The starting design was a 72-residue minibinder set against a helix, a loop and a strand of a quinate/shikimate 5-dehydrogenase/glutamyl-tRNA reductase domain-containing protein from leotiomyceta.

Target: MENVQILGNDVIYDMLINLTKDEVITFQHIIEQTFEDFSVGGERQYQPNPSATSRPNGQRTLFRPFTSDSSVGAKFVVEPAPRPDGTKDPLHGILILADGQGNVTGVLGAEEVTGYRTSMNVMVPFSWRKHVDNIVIFGGGMQALWHTRLILTLRGSEVKTIAYINPVKDQIDGLIIKISKENEARWKSSCSFHFINTTSPDFQQQIEARLSDIDCVFCTTPSRKPLFPARYLTQQRSDGRHPLISAIGSWQSDMIKLDPSLLHHAITTDSGYNPASGEARGVVLVDDRDYALENSGEVVQSKIKAEDMVELGHIVALRKGRTQPLNEKHVEDTNRFISEGFVVYKSIGVSLTDLTAGNAILTLAQKKQHRL

Starting binder: SEPIATLEAKGIKLDFYPGYAEVTYESGSKIELELENFAAFVFVVELSDLSDEEKKELIEQIREIVEKELSQ

All structures and binding changes described here were computed, not measured.

The binder's fourth strand paired with the target through backbone hydrogen bonding between binder Lys30 and target Phe193. Its first helix lay against target Ile177 and Lys181, while its loops reached target Glu184, Asp170 and Asp173.

Variant p.Gly28Ala/p.Ser29Tyr altered the fourth strand, where Gly28 grazed target Ser190, and Ser29 rested on that serine and hydrogen-bonded to the backbone of target Cys191. Predicted binding was greatly reduced, and no reliable pose emerged. The larger side chains may have crowded the target loop, though neither was tested alone.

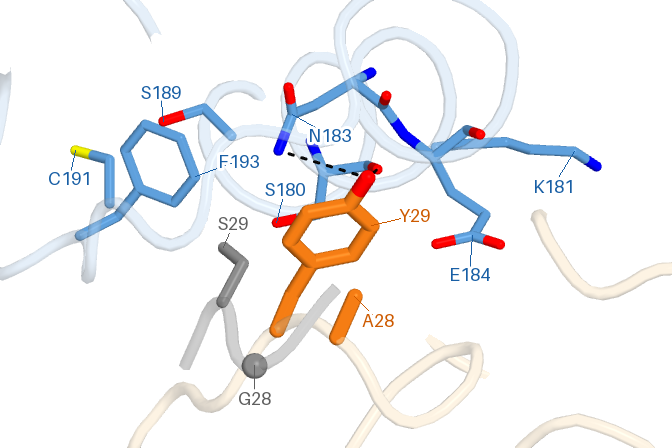
Replacements p.Gly28Ala/p.Ser29Tyr near target Glu184, Ser189 and Cys191, with old side chains gray, new ones orange and target residues blue. Here and below, any dashes link polar atoms that lie close in one sampled model; the text goes by what most predictions agree on, which may be fewer bonds.

In p.Ile31Val/p.Glu32Pro, on the same strand, the original isoleucine touched target Ile176 and Phe193, and the glutamate skimmed target Asp173 and Phe193. The prediction was a large regression from the starting design. The binder could not be placed with confidence. Proline lacks a backbone NH and may have distorted the strand, while valine offered less hydrophobic surface.

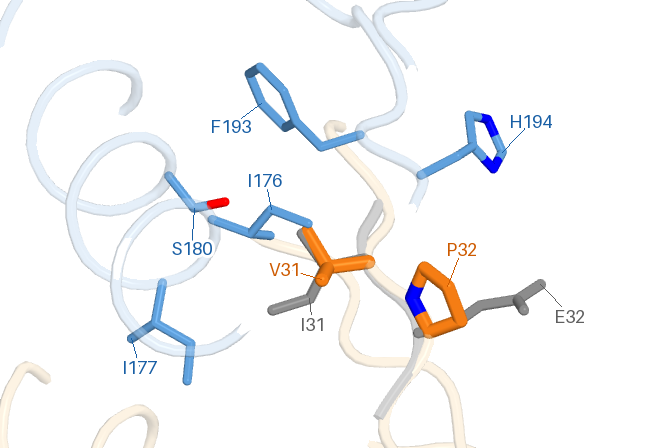
Variant p.Ile31Val/p.Glu32Pro overlaid on the earlier pose, near target Ile176, Ile177 and Phe193.

Variant p.Tyr25Leu/p.Phe43Tyr changed a third-strand tyrosine lying against target Ser180 and Glu184, and a first-helix phenylalanine against target Gly174 and Ile177. Modelled affinity decreased sharply. With no dependable pose, the cost of losing one ring could not be separated from that of adding a hydroxyl to the other.

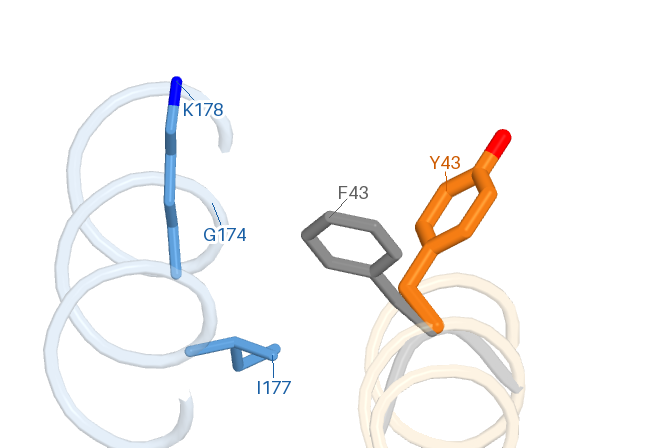
Replacement p.Phe43Tyr overlaid on the earlier pose, beside target Gly174, Ile177 and Lys178.

Two loop residues changed in p.Ser27Val/p.Asn37His. Binder Ser27 had hydrogen-bonded to target Glu184 and the Ser189 backbone and touched Lys188; binder Asn37 had bonded to target Asp170 and Asp173. Relative to the start, the pair greatly weakened the predicted association. The pose became uncertain, plausibly because valine lacks serine's hydroxyl and histidine presents its donors differently from asparagine.

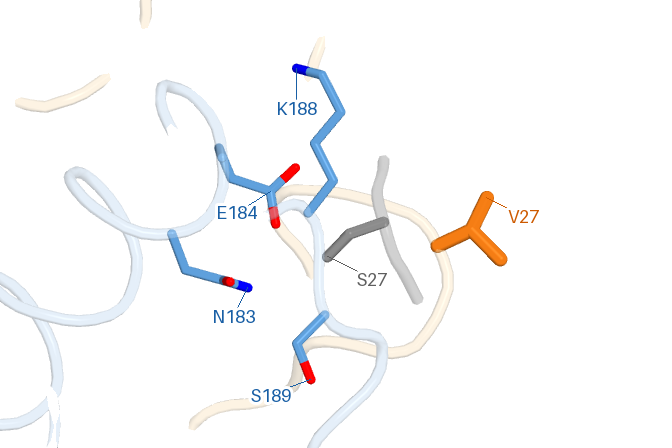
Replacement p.Ser27Val overlaid on the earlier pose, near target Glu184, Lys188 and Ser189.

Variant p.Glu26Arg reversed the charge of a loop residue whose backbone bonded to target Glu184. Computed binding fell steeply, leaving no trustworthy pose. A backbone contact alone did not explain such sensitivity to the side chain.

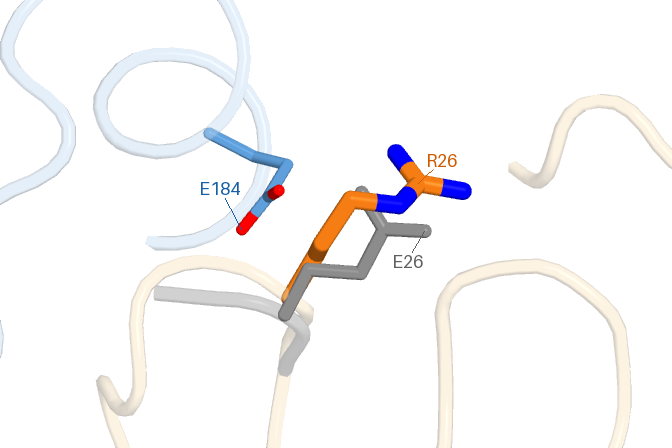
Replacement p.Glu26Arg beside target Glu184.

In p.Glu34Asp/p.Phe43Glu, a fourth-strand glutamate salt-bridged to target Lys169 was shortened, and the ring against target Gly174 and Ile177 became an acid. The prediction was a large improvement on the start, making this the best design so far. Asp34 kept the salt bridge, and Glu43 touched only Ile177. An acid may have suited the nearby target Lys178, but no bridge to it appeared, and neither replacement was isolated.

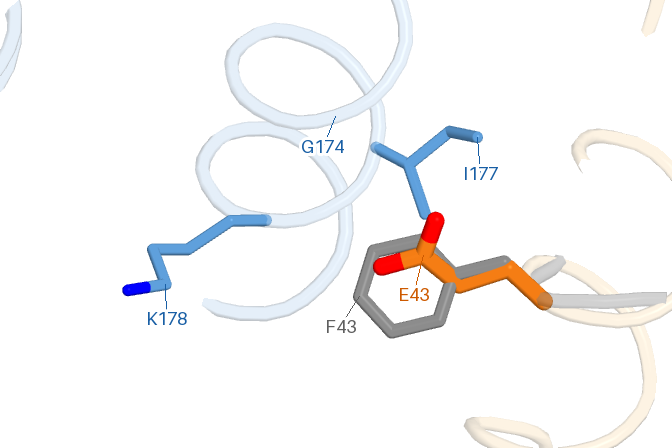
Replacement p.Phe43Glu beside target Gly174, Ile177 and Lys178.

On that background, p.Ile31Phe enlarged the strand residue facing target Ile176 and Phe193. Predicted affinity increased, and the replacement was kept. The ring held both contacts and also reached target Ile177 and Ser180, probably filling the hydrophobic patch between helix and strand more fully. Binder Leu33 regained contact with target Asp173, binder Ser29 switched its hydrogen bond from target Cys191 to Glu184, and binder Glu26 lost its backbone bond.

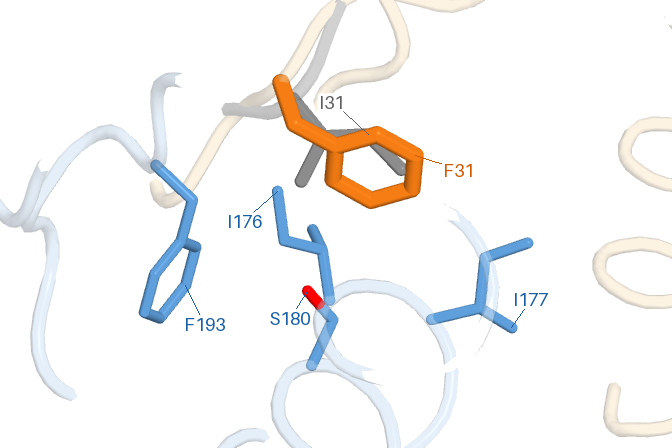
Replacement p.Ile31Phe among target Ile176, Ile177, Ser180 and Phe193.

Variant p.Ala9Gly/p.Leu47Asn changed a first-strand alanine without lasting target contact and a helix leucine that touched target Lys181 and bonded to it through the backbone. The pair strengthened the modelled association, and both were carried forward. Gly9 stayed off the interface, and Asn47 touched Lys181 without the bond. Binder Ser29 returned from target Glu184 to Cys191, and binder Phe31 left target Ser180. These contacts offered no clear reason for the gain.

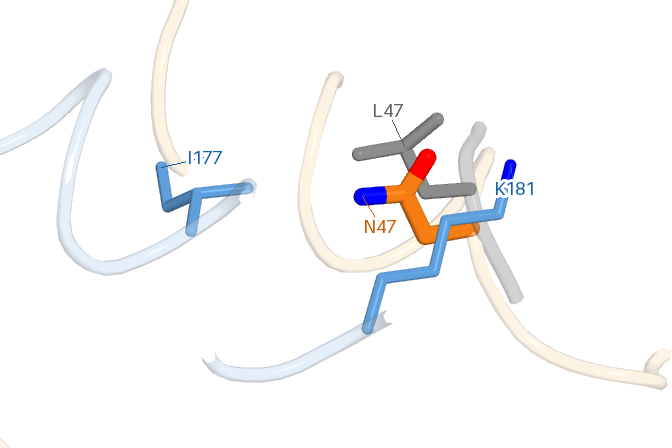
Replacement p.Leu47Asn beside target Ile177 and Lys181.

Variant p.Ser27Leu replaced only the loop serine bonded to target Glu184 and Ser189. Expected binding dropped far below that of the best design so far. No convincing pose remained, suggesting that this polar niche needed the hydroxyl, a small side chain, or both.

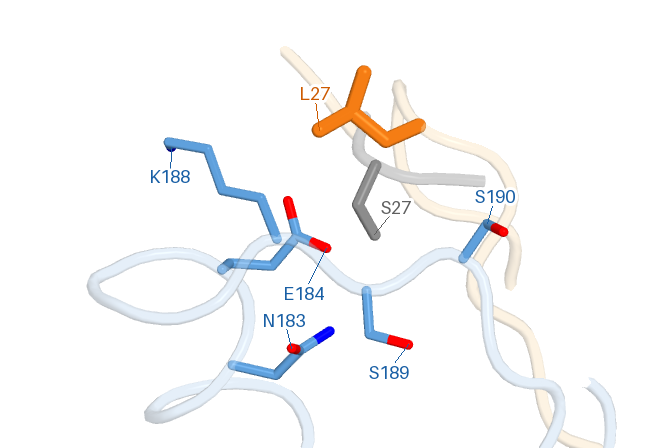
Replacement p.Ser27Leu near target Glu184, Lys188 and Ser189.

In p.Ser27His/p.Lys30Phe, that serine changed along with binder Lys30, which lay against target Ser192 and paired with Phe193. The result was a large predicted regression. Phe30 preserved the lysine's contacts and binder Phe31 regained target Ser180, but His27 retained only its contact with target Lys188. Losing the serine's hydrogen bonds was the likelier cause, consistent with the valine and leucine variants.

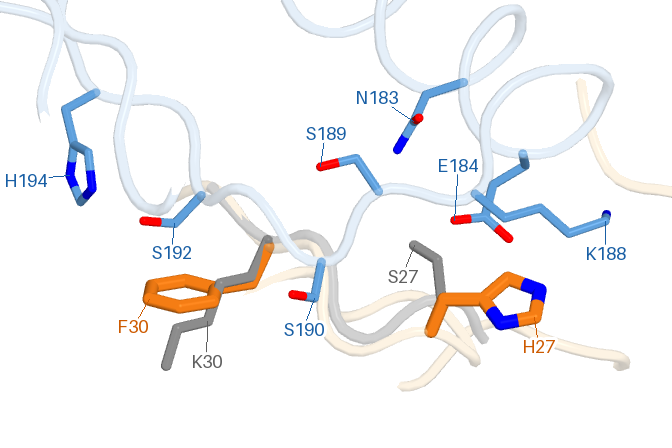
Replacements p.Ser27His/p.Lys30Phe near target Glu184, Lys188, Ser189 and Ser192.

Variant p.Gly9Ala/p.Phe31Ile restored two starting residues, replacing the off-interface glycine and the ring against target Ile176, Ile177 and Phe193. Computed affinity decreased. Ile31 did not reach Ile177, and binder Leu33 lost target Asp173. This fitted the earlier gain from phenylalanine alone, although position 9 may also have contributed.

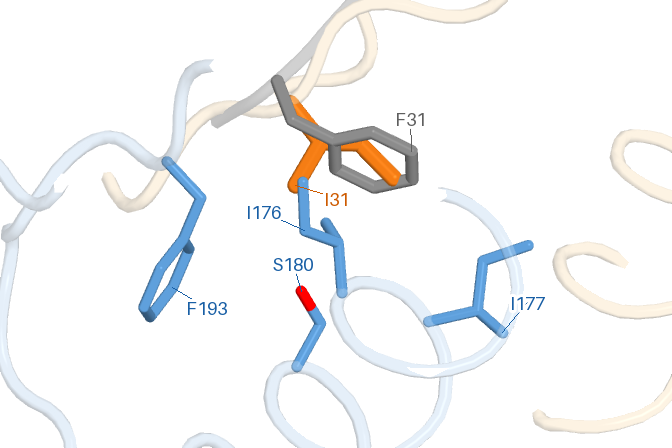
Replacement p.Phe31Ile among target Ile176, Ile177, Ser180 and Phe193.

Variant p.Ala40Leu enlarged a first-helix residue that only brushed target Ile177. Relative to the best design so far, it weakened the predicted association. Leu40 contacted target Asp173 and Ile177, binder Phe31 reached target Ser180, and binder Asp34 recovered a lapsed bridge to target Lys169. However, binder Leu33 and Asn37 both lost Asp173. Leucine may have covered that carboxylate while displacing its hydrogen-bond partner.

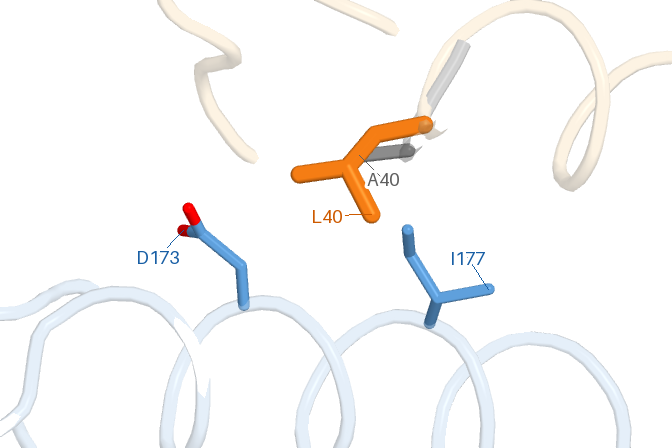
Replacement p.Ala40Leu beside target Asp173 and Ile177.

In p.Asn37Ile, the loop amide bonded to target Asp170 and Asp173 became a hydrocarbon. Modelled binding was reduced. Ile37 leaned on target Lys169 instead, and binder Leu33 lost Asp173. Nonpolar contact apparently could not substitute for hydrogen bonding to the acids.

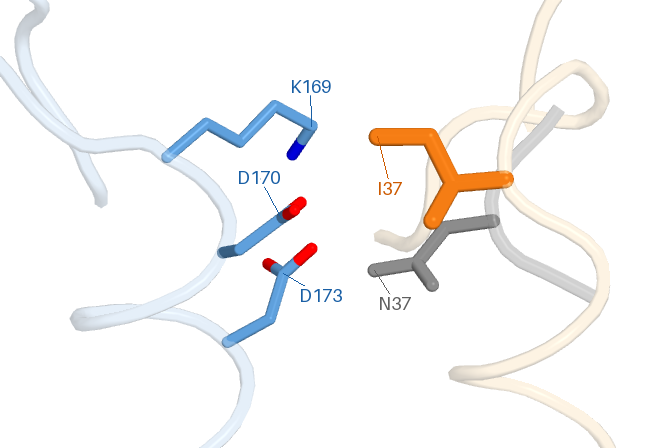
Replacement p.Asn37Ile near target Lys169, Asp170 and Asp173.

Variant p.Ser29Val/p.Lys30Ile changed the strand residues that held the target from Ser190 through Phe193. Predicted affinity decreased greatly. The binder took a different pose, with Val29 against target Leu19, Glu23 and Leu364, and Ile30 against target Thr363 and Lys367. Losing the serine's bond to target Cys191 may have helped release the original site, though the two effects were not separated.

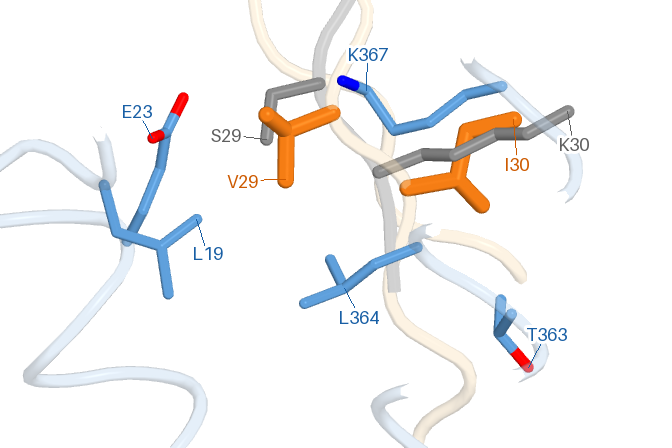
Replacements p.Ser29Val/p.Lys30Ile near target Leu19, Glu23, Thr363, Leu364 and Lys367, with the earlier binder overlaid on the variant's pose.

In p.Asp34Phe/p.Glu43Gly, the aspartate by then only grazed target Lys169, while the glutamate rested on target Ile177. The prediction was a regression from the best design so far. Phe34 lay against Lys169 and binder Asn47 gained a bond to the Ile177 backbone, but Gly43 scarcely reached that isoleucine. Glycine may have cost packing and helix stability, and removing two acids near target lysines may also have mattered.

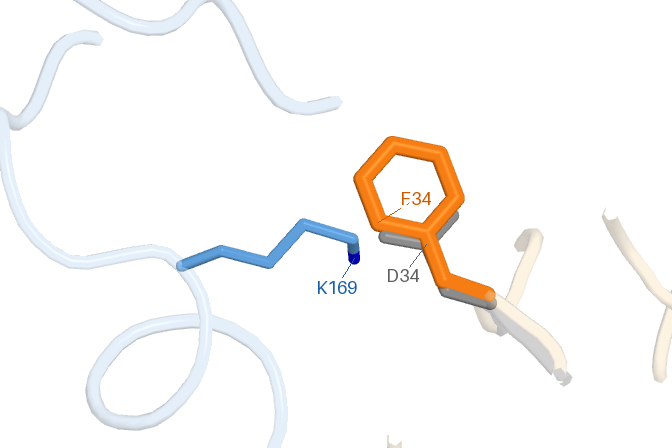
Replacement p.Asp34Phe beside target Lys169.

The best design overall carried p.Ala9Gly/p.Ile31Phe/p.Glu34Asp/p.Phe43Glu/p.Leu47Asn. It was predicted to bind far better than the start, with a confidently modelled interface.

Final binder: SEPIATLEGKGIKLDFYPGYAEVTYESGSKFELDLENFAAFVEVVENSDLSDEEKKELIEQIREIVEKELSQ

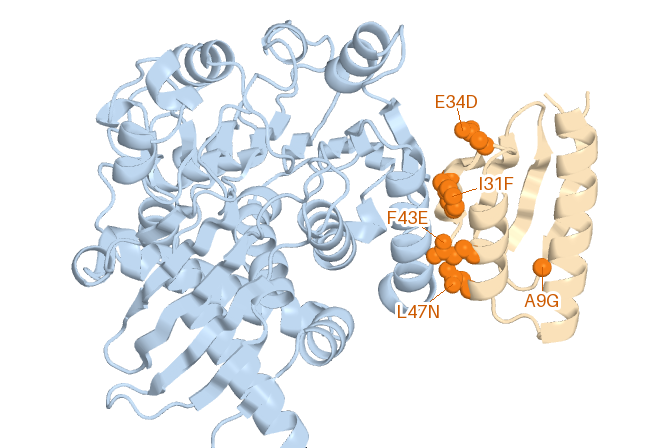
The final complex, with the target pale blue, the binder pale orange and side chains that differ from the start as orange spheres.

The predictions favored a binder strand paired with target Phe193 through the backbone of position 30, with phenylalanine at 31 covering target Ile176, Ile177 and Phe193. Around that hydrophobic centre they favored small polar side chains: Ser27 for target Glu184 and Ser189, Ser29 for target Cys191, and Asn37 for target Asp170 and Asp173. Binder Tyr25, Leu33, Glu43, Val44 and Asn47 completed the contact along the target helix, although Asp34 with Glu43, and Gly9 with Asn47, were supported only as pairs.

The predictions disfavored hydrophobic replacements at binder positions 27 and 37, arginine at 26 and leucine at 40, even where new contacts formed. Paired replacements also argued, less specifically, against larger residues at 28 and 29, proline in the pairing strand, loss of the Tyr25 ring and glycine at 43.